# Designing a minibinder against 2-C-methyl-D-erythritol 4-phosphate cytidylyltransferase

The target was 2-C-methyl-D-erythritol 4-phosphate cytidylyltransferase from Gammaproteobacteria.

Target sequence: MINGRQGGILAMPVKDTMKRAVSGEQSIAHTVERNELWHALTPQMFPLELLNDCMTRAIDEGVALTDEASALEHCGFHPLLVAGRSDNIKVTRPEDLALATFYLTQPFLPTNK

Starting binder: GRRRYRVRIRYADGEEVDLLLTVDDSEAYVVLIFDGVYAILRPLPDGTLELVGAPAEDPNRPPTIVIDN

Predicted starting complex, target first:
């Protein structure tokens, strides 16, 4: 059962066709079904205590981890994939801030100066 | 690379959650979405986060965000 308190990551559904290569070669083995595939993005947001427990267990068990989410996965948790609303707001430039702030904080826009 | 920030959410009922946020260095702002809390945070040159706007609130359980870097 998925719990919002396990944390989550910003993510986007895969929309490109995905191919698996023949091992050791640059040639197509087959197309990977993209249903339920997501690009992992940031931020990644985890309760500190839970994350520390999962990281400690993974290290003790000698597991190589690629990111914080994989530590929770190793421990049997299922962090959320957060796509936001359908508008997919990404705040990577200063000009994007006003739009994101508008959607999150109606009826006013904060000016943080 | 990636940067990591500690953010504490305090709910009106006294419950607190300490979060670790992992953010790609290319991101100018951080959108926090966690358990009913939505906020925008700005990374500062000193390595801390600044709250840019008020988080969305449940009128019966409004949260407060405390940034502890």
């Amino acid at each position: 059962m998925i719990n919002g308190r396990q944390g989550g990551i910003l993510a986007m559904p895969v929309k490109d066709t995905m191919k698996r290569a023949v091992s050791g070669e640059q040639s197509i083995a087959h197309t990977v079904e993209r249903n339920e595939l997501w690009h992992a993005l940031t931020p990644q947001m985890f309760p500190l205590e839970l994350l520390n427990d999962c990281m400690t267990r993974a290290i003790d068990e000698g597991v190589a981890l690629t990111d914080e989410a994989s530590a929770l996965e190793h421990c049997g948790f299922h962090p959320l994939l957060v796509a936001g609303r359908s508008d997919n707001i990404k705040v990577t430039r200063p000009e994007d801030l006003a739009l994101a702030t508008f959607y999150l904080t109606q009826p006013f826009l904060p000016t943080n100066k | 690379g990636r940067r990591r920030y500690r953010v504490r959410i305090r709910y009106a009922d006294g419950e607190e959650v300490d979060l670790l946020l992992t953010v790609d260095d290319s991101e100018a702002y951080v959108v926090l979405i966690f358990d009913g809390v939505y906020a925008i945070l700005r990374p500062l040159p000193d390595g801390t986060l600044e709250l840019v706007g008020a988080p969305a609130e449940d009128p019966n359980r409004p949260p407060t965000i405390v940034i502890d870097n």

All structures and outcomes here were predicted rather than measured, and real binding may differ.

## 1. T22V

All told, the T22V candidate was predicted to bind more strongly than the starting binder. On the binder's second strand, threonine had hydrogen-bonded to and rested against the target's E68. Valine, similar in shape but lacking the hydroxyl, gave up those contacts and kept the backbone pairing with target Q44. A nonpolar, strand-favoring residue may suit this position better. The candidate became the parent sequence, the best design so far and the basis for further changes.

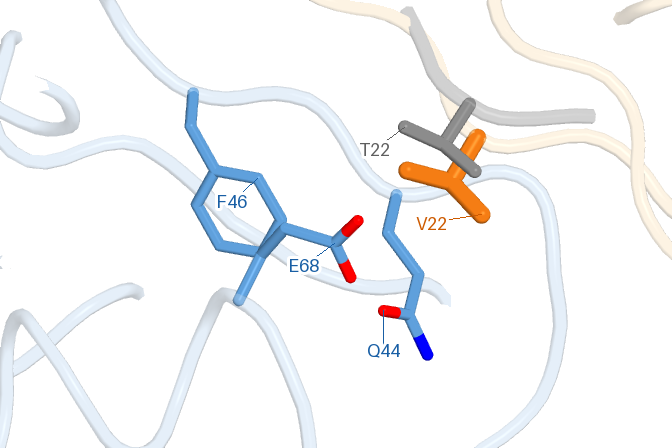
T22V near target Q44, F46 and E68, with the old side chain gray, the new one orange and target residues blue. Each close-up shows one of several predicted models, with close polar atoms joined by dashes; only those that persist from model to model count as bonds in the text.

## 2. Y38R

After Y38R, predicted affinity fell below that of the parent sequence. On the fourth strand, tyrosine had lain against the target's L104, whereas arginine hydrogen-bonded to that residue's backbone. Binder Y11, I33 and F34 also lost contacts, so the cost may have arisen elsewhere. The change was dropped.

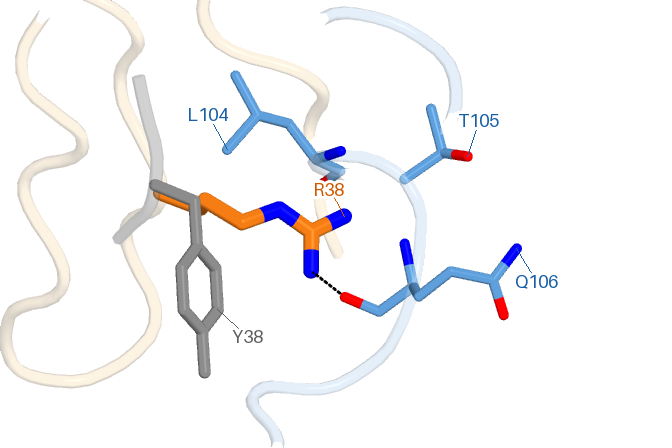
Y38R beside target L104, T105 and Q106.

## 3. L21F

The predicted outcome for L21F, compared with the parent sequence, was a loss. The second-strand leucine had touched the target's M45, and phenylalanine reached target P43 as well. However, binder Y11, S26 and I33 lost contacts, suggesting that the ring disturbed the wider fit. Leucine stayed.

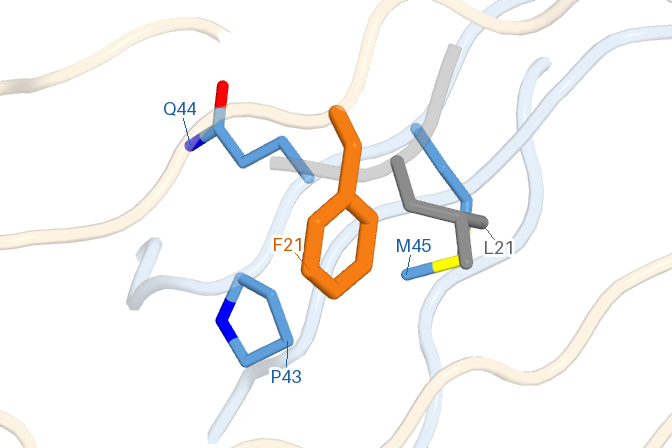
L21F with target P43, Q44 and M45.

## 4. Y11F

Once Y11F was introduced, the design became a weaker binder in the model. The first-strand tyrosine had leaned on the target's R5, which phenylalanine hardly reached. The hydroxyl may help hold the ring beside this charged residue, and tyrosine was retained.

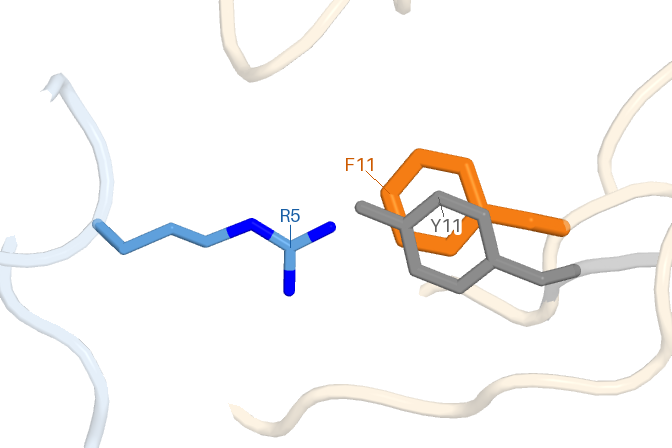
Y11F near target R5, with the old binder laid onto the new pose.

## 5. L20I/F34W

Modelled engagement of the target waned with L20I/F34W. On the second strand, isoleucine kept the backbone bond to target F46 and the contact with L51, but traded E68 for L48. On the third, tryptophan touched the same target residues as phenylalanine: R5, G7, M45 and P47. The binder shifted, perhaps to accommodate the larger ring, and neither change was kept.

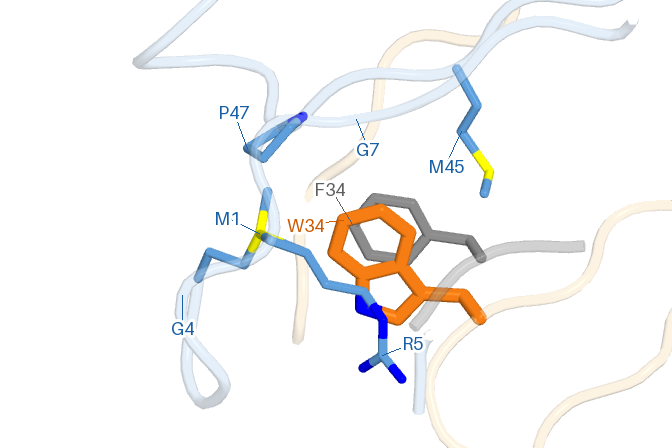
F34W among target G4, R5, G7, M45 and P47.

## 6. V31P

Bearing V31P, the binder was predicted to bind about as strongly as the parent sequence. Proline preserved valine's contact with the target's L104 and added target P43, while binder S26 and E27 lost hydrogen bonds. Proline often disrupts strands, but was apparently tolerated near the start of the third. With no advantage, it was not adopted.

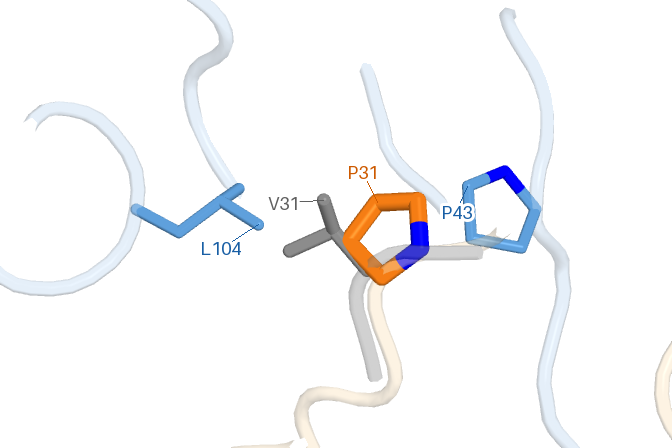
V31P with target P43 and L104.

## 7. L21F/F34W

All told, L21F/F34W was expected to bind more weakly. Binder F21 again reached the target's P43, but W34 lacked phenylalanine's contact with target G7. The binder moved, and its E15 lost a salt bridge to target R5. Both were rejected, although L21F had already lost ground alone, leaving tryptophan's share uncertain.

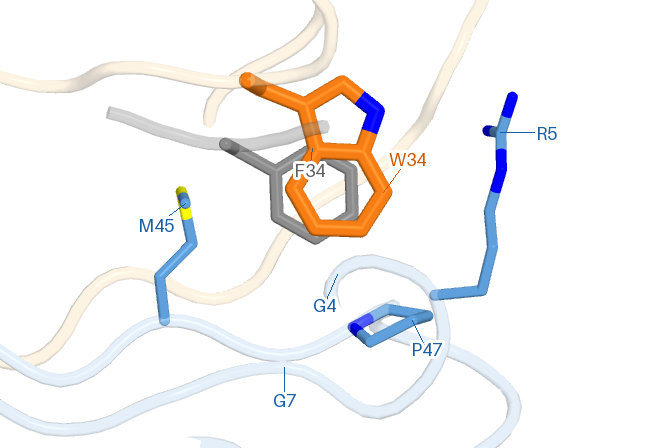
F34W with target G4, R5, G7, M45 and P47.

## 8. E27T

After E27T, computed affinity fell far below that of the parent sequence. This loop glutamate had hydrogen-bonded to the target's T42, which the shorter threonine scarcely touched. The binder shifted, losing contacts with target R5 and L51. V31P had shed the same hydrogen bond harmlessly, so the rearrangement seemed the likelier cause. The change was discarded.

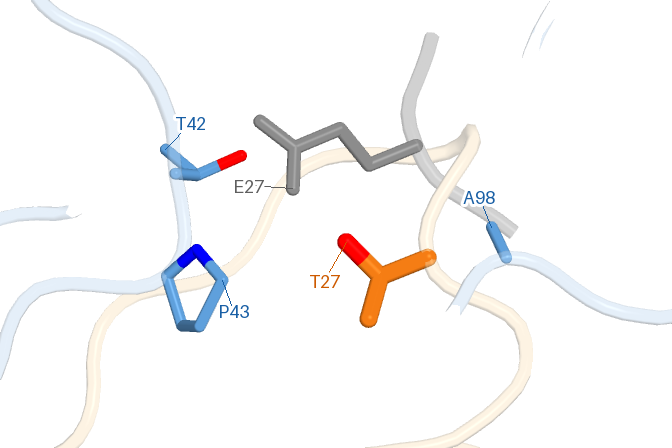
E27T with target T42, P43 and A98.

## 9. L20V

For L20V, the predicted outcome against the parent sequence was a loss. Valine kept the backbone bond to the target's F46 and the contact with L51, while exchanging E68 for L48. Its smaller side chain may have filled the space beside these target leucines less well. Leucine remained.

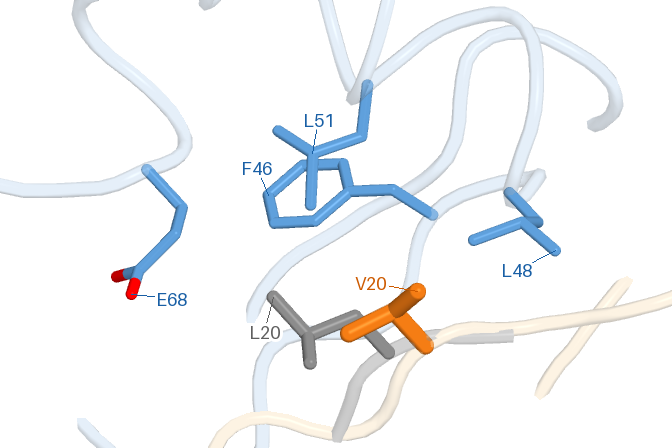
L20V with target F46, L48, L51 and E68.

## 10. L19Y/A28G

With L19Y/A28G introduced, the design became a tighter binder by prediction. The second-strand leucine had only grazed the target, whereas tyrosine settled against its M45, F46 and P47. In the loop, glycine gave up alanine's contact with target T92. The broad ring covering a nonpolar patch was a plausible source of the gain, though the changes were not separated. Both entered the parent sequence.

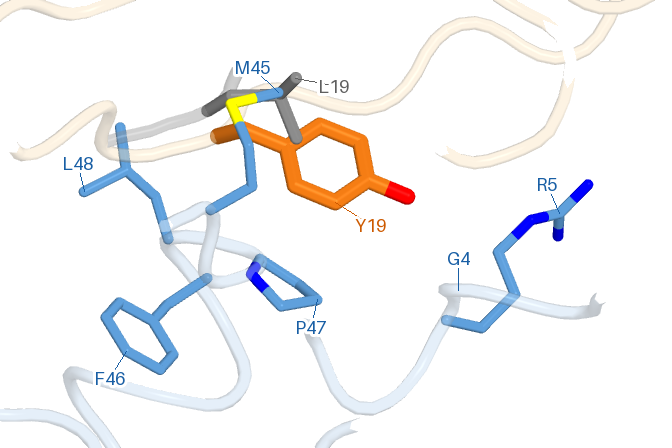
L19Y with target G4, R5, M45, F46, P47 and L48.

## 11. E15Q/F34L

Predicted engagement by the E15Q/F34L candidate weakened. On the second strand, neutral glutamine reduced the salt bridge with the target's R5 to a hydrogen bond. Leucine at binder position 34 kept target M45 but lost G4 and G7, glycines whose exposed backbone can suit a flat ring. Either loss could have mattered, and neither change was kept.

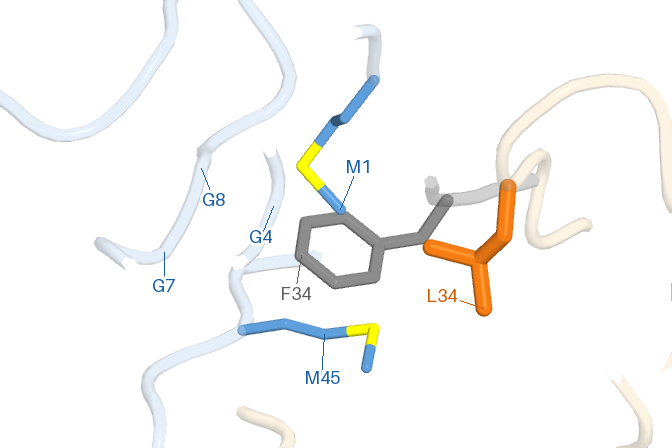
F34L with target G4, G7, G8 and M45.

## 12. L32F

Bearing L32F, the binder was expected to bind less strongly. On the third strand, both side chains touched the target's P43 and M45, so the added bulk reached nothing new. Binder V22 lost target F46 and binder Y29 lost target L97, possibly through crowding. Leucine was retained.

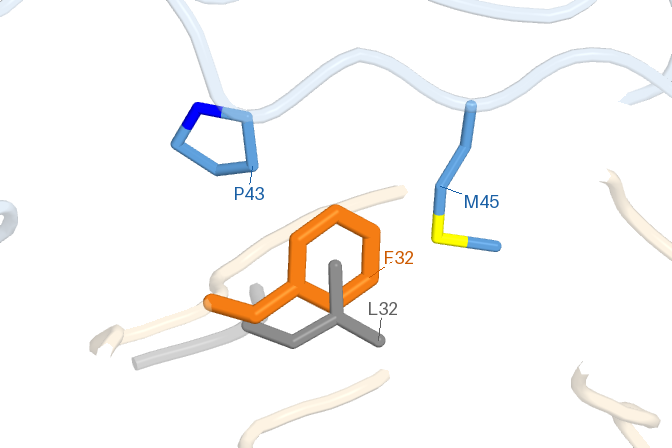
L32F against target P43 and M45.

## 13. Y19L/V23A

All told, Y19L/V23A bound more weakly in the prediction. Restoring leucine gave up tyrosine's close fit against the target's M45, F46 and P47. Binder position 23 barely reached the target with either side chain, though neighboring D24 lost its backbone hydrogen bond to target T42. The missing ring was a plausible but unisolated cause, and the pair was dropped.

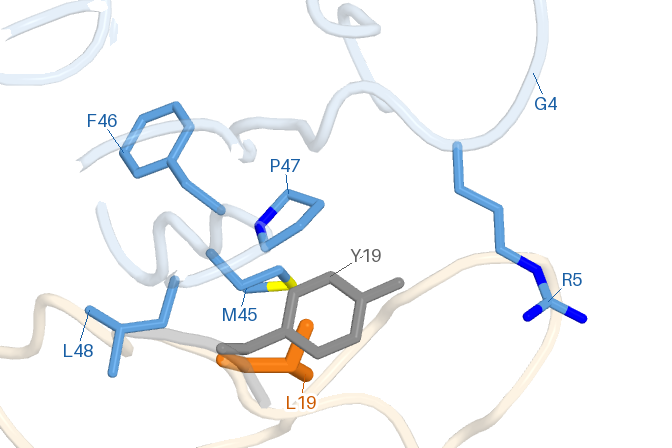
Y19L with target M45, F46, P47 and L48.

## 14. Y19L/L32F

After Y19L/L32F, the binder showed a large predicted loss relative to the parent sequence. Binder L19 touched the target's F46 and P47 but not M45, while binder F32 kept M45 and lost P43. The decline exceeded that of L32F alone, supporting a contribution from Y19. The parent sequence stood.

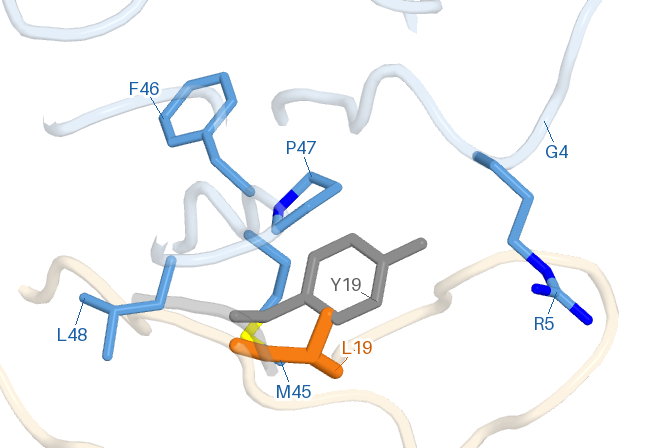
Y19L beside target G4, R5, M45, F46 and P47.

## 15. Y38R

The predicted outcome for Y38R, made on the parent sequence now containing L19Y/A28G, was a gain. Arginine rested against the target's L104, as tyrosine had, and binder Y19 gained a hydrogen bond to the backbone of target G4. The same change had lost in candidate 2, so its value apparently depended on the surrounding sequence. This time it was carried forward.

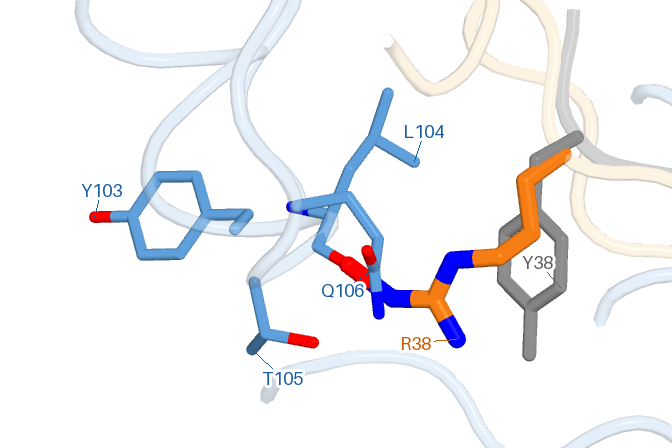
Y38R with target Y103, L104, T105 and Q106.

## 16. L20I

Once L20I was introduced, predicted binding was neither tighter nor weaker. Isoleucine again exchanged target E68 for L48, while binder R2 and V22 picked up E68. Valine had made the same exchange and lost, suggesting that side-chain size mattered more. The result also cast suspicion on F34W in candidate 5, although the parent sequences differed. Leucine stayed.

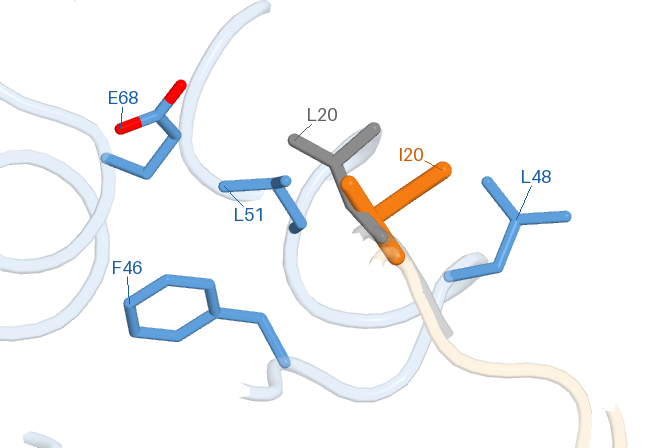
L20I with target F46, L48, L51 and E68.

## 17. D18L/Y19H

Computed engagement waned for D18L/Y19H. On the second strand, leucine preserved aspartate's backbone bond and contact with the target's L48. Histidine still covered target M45, F46 and P47, but lacked tyrosine's hydrogen bond to G4. Its shorter reach may have contributed, as may the removal of aspartate's charge. Neither change was adopted.

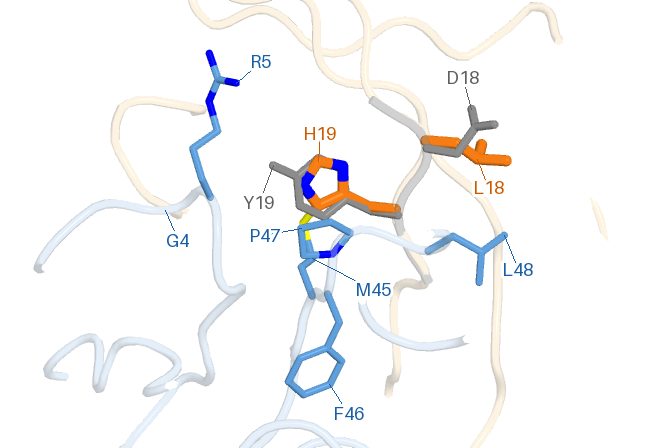
Y19H and D18L with target G4, M45, F46, P47 and L48.

## 18. V31I/D35V

Bearing V31I/D35V, the binder was modelled as binding less strongly. Isoleucine reached the target's V91, which valine had only brushed. The loop aspartate had touched target N3 and G4 and hydrogen-bonded to the G4 backbone. Valine cannot make that side-chain bond and met target M45 instead. Losing this polar anchor was a plausible explanation, though untested alone, and the pair was rejected.

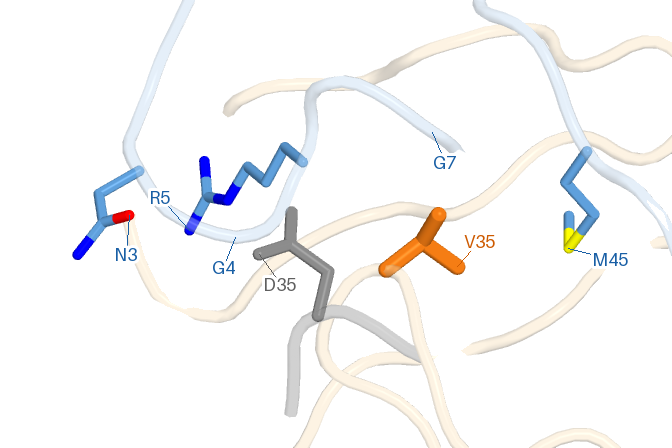
D35V with target N3, G4, R5, G7 and M45.

## 19. R38H

All told, R38H was predicted to bind about as well as the parent sequence. Histidine lost arginine's contact with the target's L104 and found no steady replacement, suggesting that this contact contributed little. Arginine was retained.

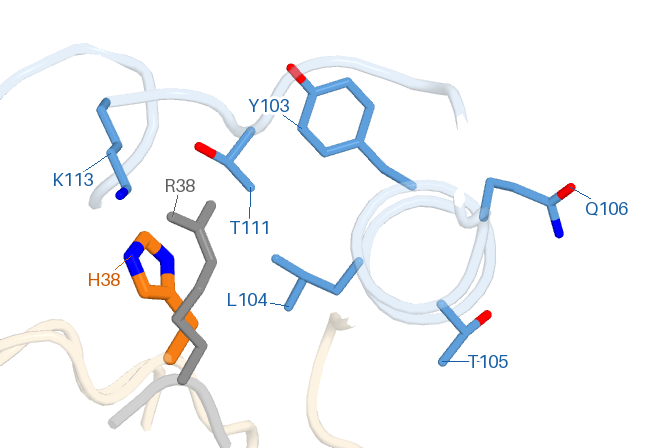
R38H near target Y103, L104, T105 and Q106.

## What the predictions favored

The best design was candidate 15, carrying L19Y/T22V/A28G/Y38R. It was predicted to bind far better than the starting binder, with a confidently modelled interface.

Final binder: GRRRYRVRIRYADGEEVDYLLVVDDSEGYVVLIFDGVRAILRPLPDGTLELVGAPAEDPNRPPTIVIDN

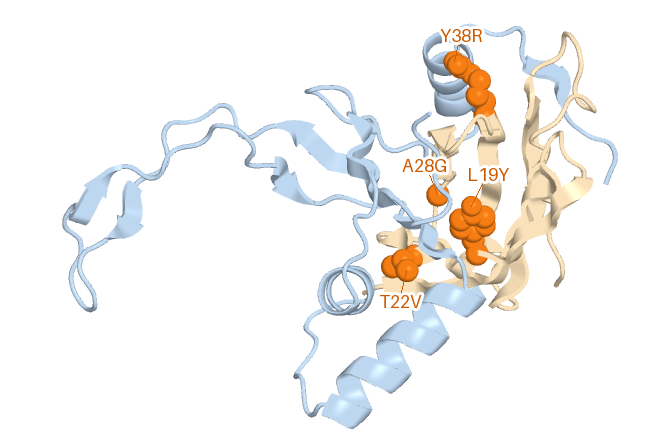
The final complex, with the target pale blue, the binder pale orange and side chains that differ from the start as orange spheres.

The predictions favored a second strand whose positions 18, 20 and 22 paired through the backbone with the target's L48, F46 and Q44. Valine was preferred to threonine at 22, and leucine or isoleucine served at 20. Tyrosine at 19 covered the target's M45 to P47 and reached the G4 backbone. Binder L21, L32 and F34 gathered around target M45, with the flat F34 ring also meeting the nearby glycines.

Around this core, the favored binder offered Y11 and acidic E15 to target R5, D35 to the G4 backbone, and R4 to target E68. Binder Y29 paired with target V91, and binder I40 supplied nonpolar contact with target L97 and L104. Position 31 tolerated proline, while the preference at 38 depended on context.

The predictions argued against phenylalanine at binder positions 11, 21 or 32, valine at 20 and especially threonine at 27. Replacing E15, Y19, F34 or D35 also fared poorly, though only in combination with other changes. Overall, they favored a closely fitted nonpolar center with polar partners at its rim, and extra bulk at 21 or 32 did not improve that fit.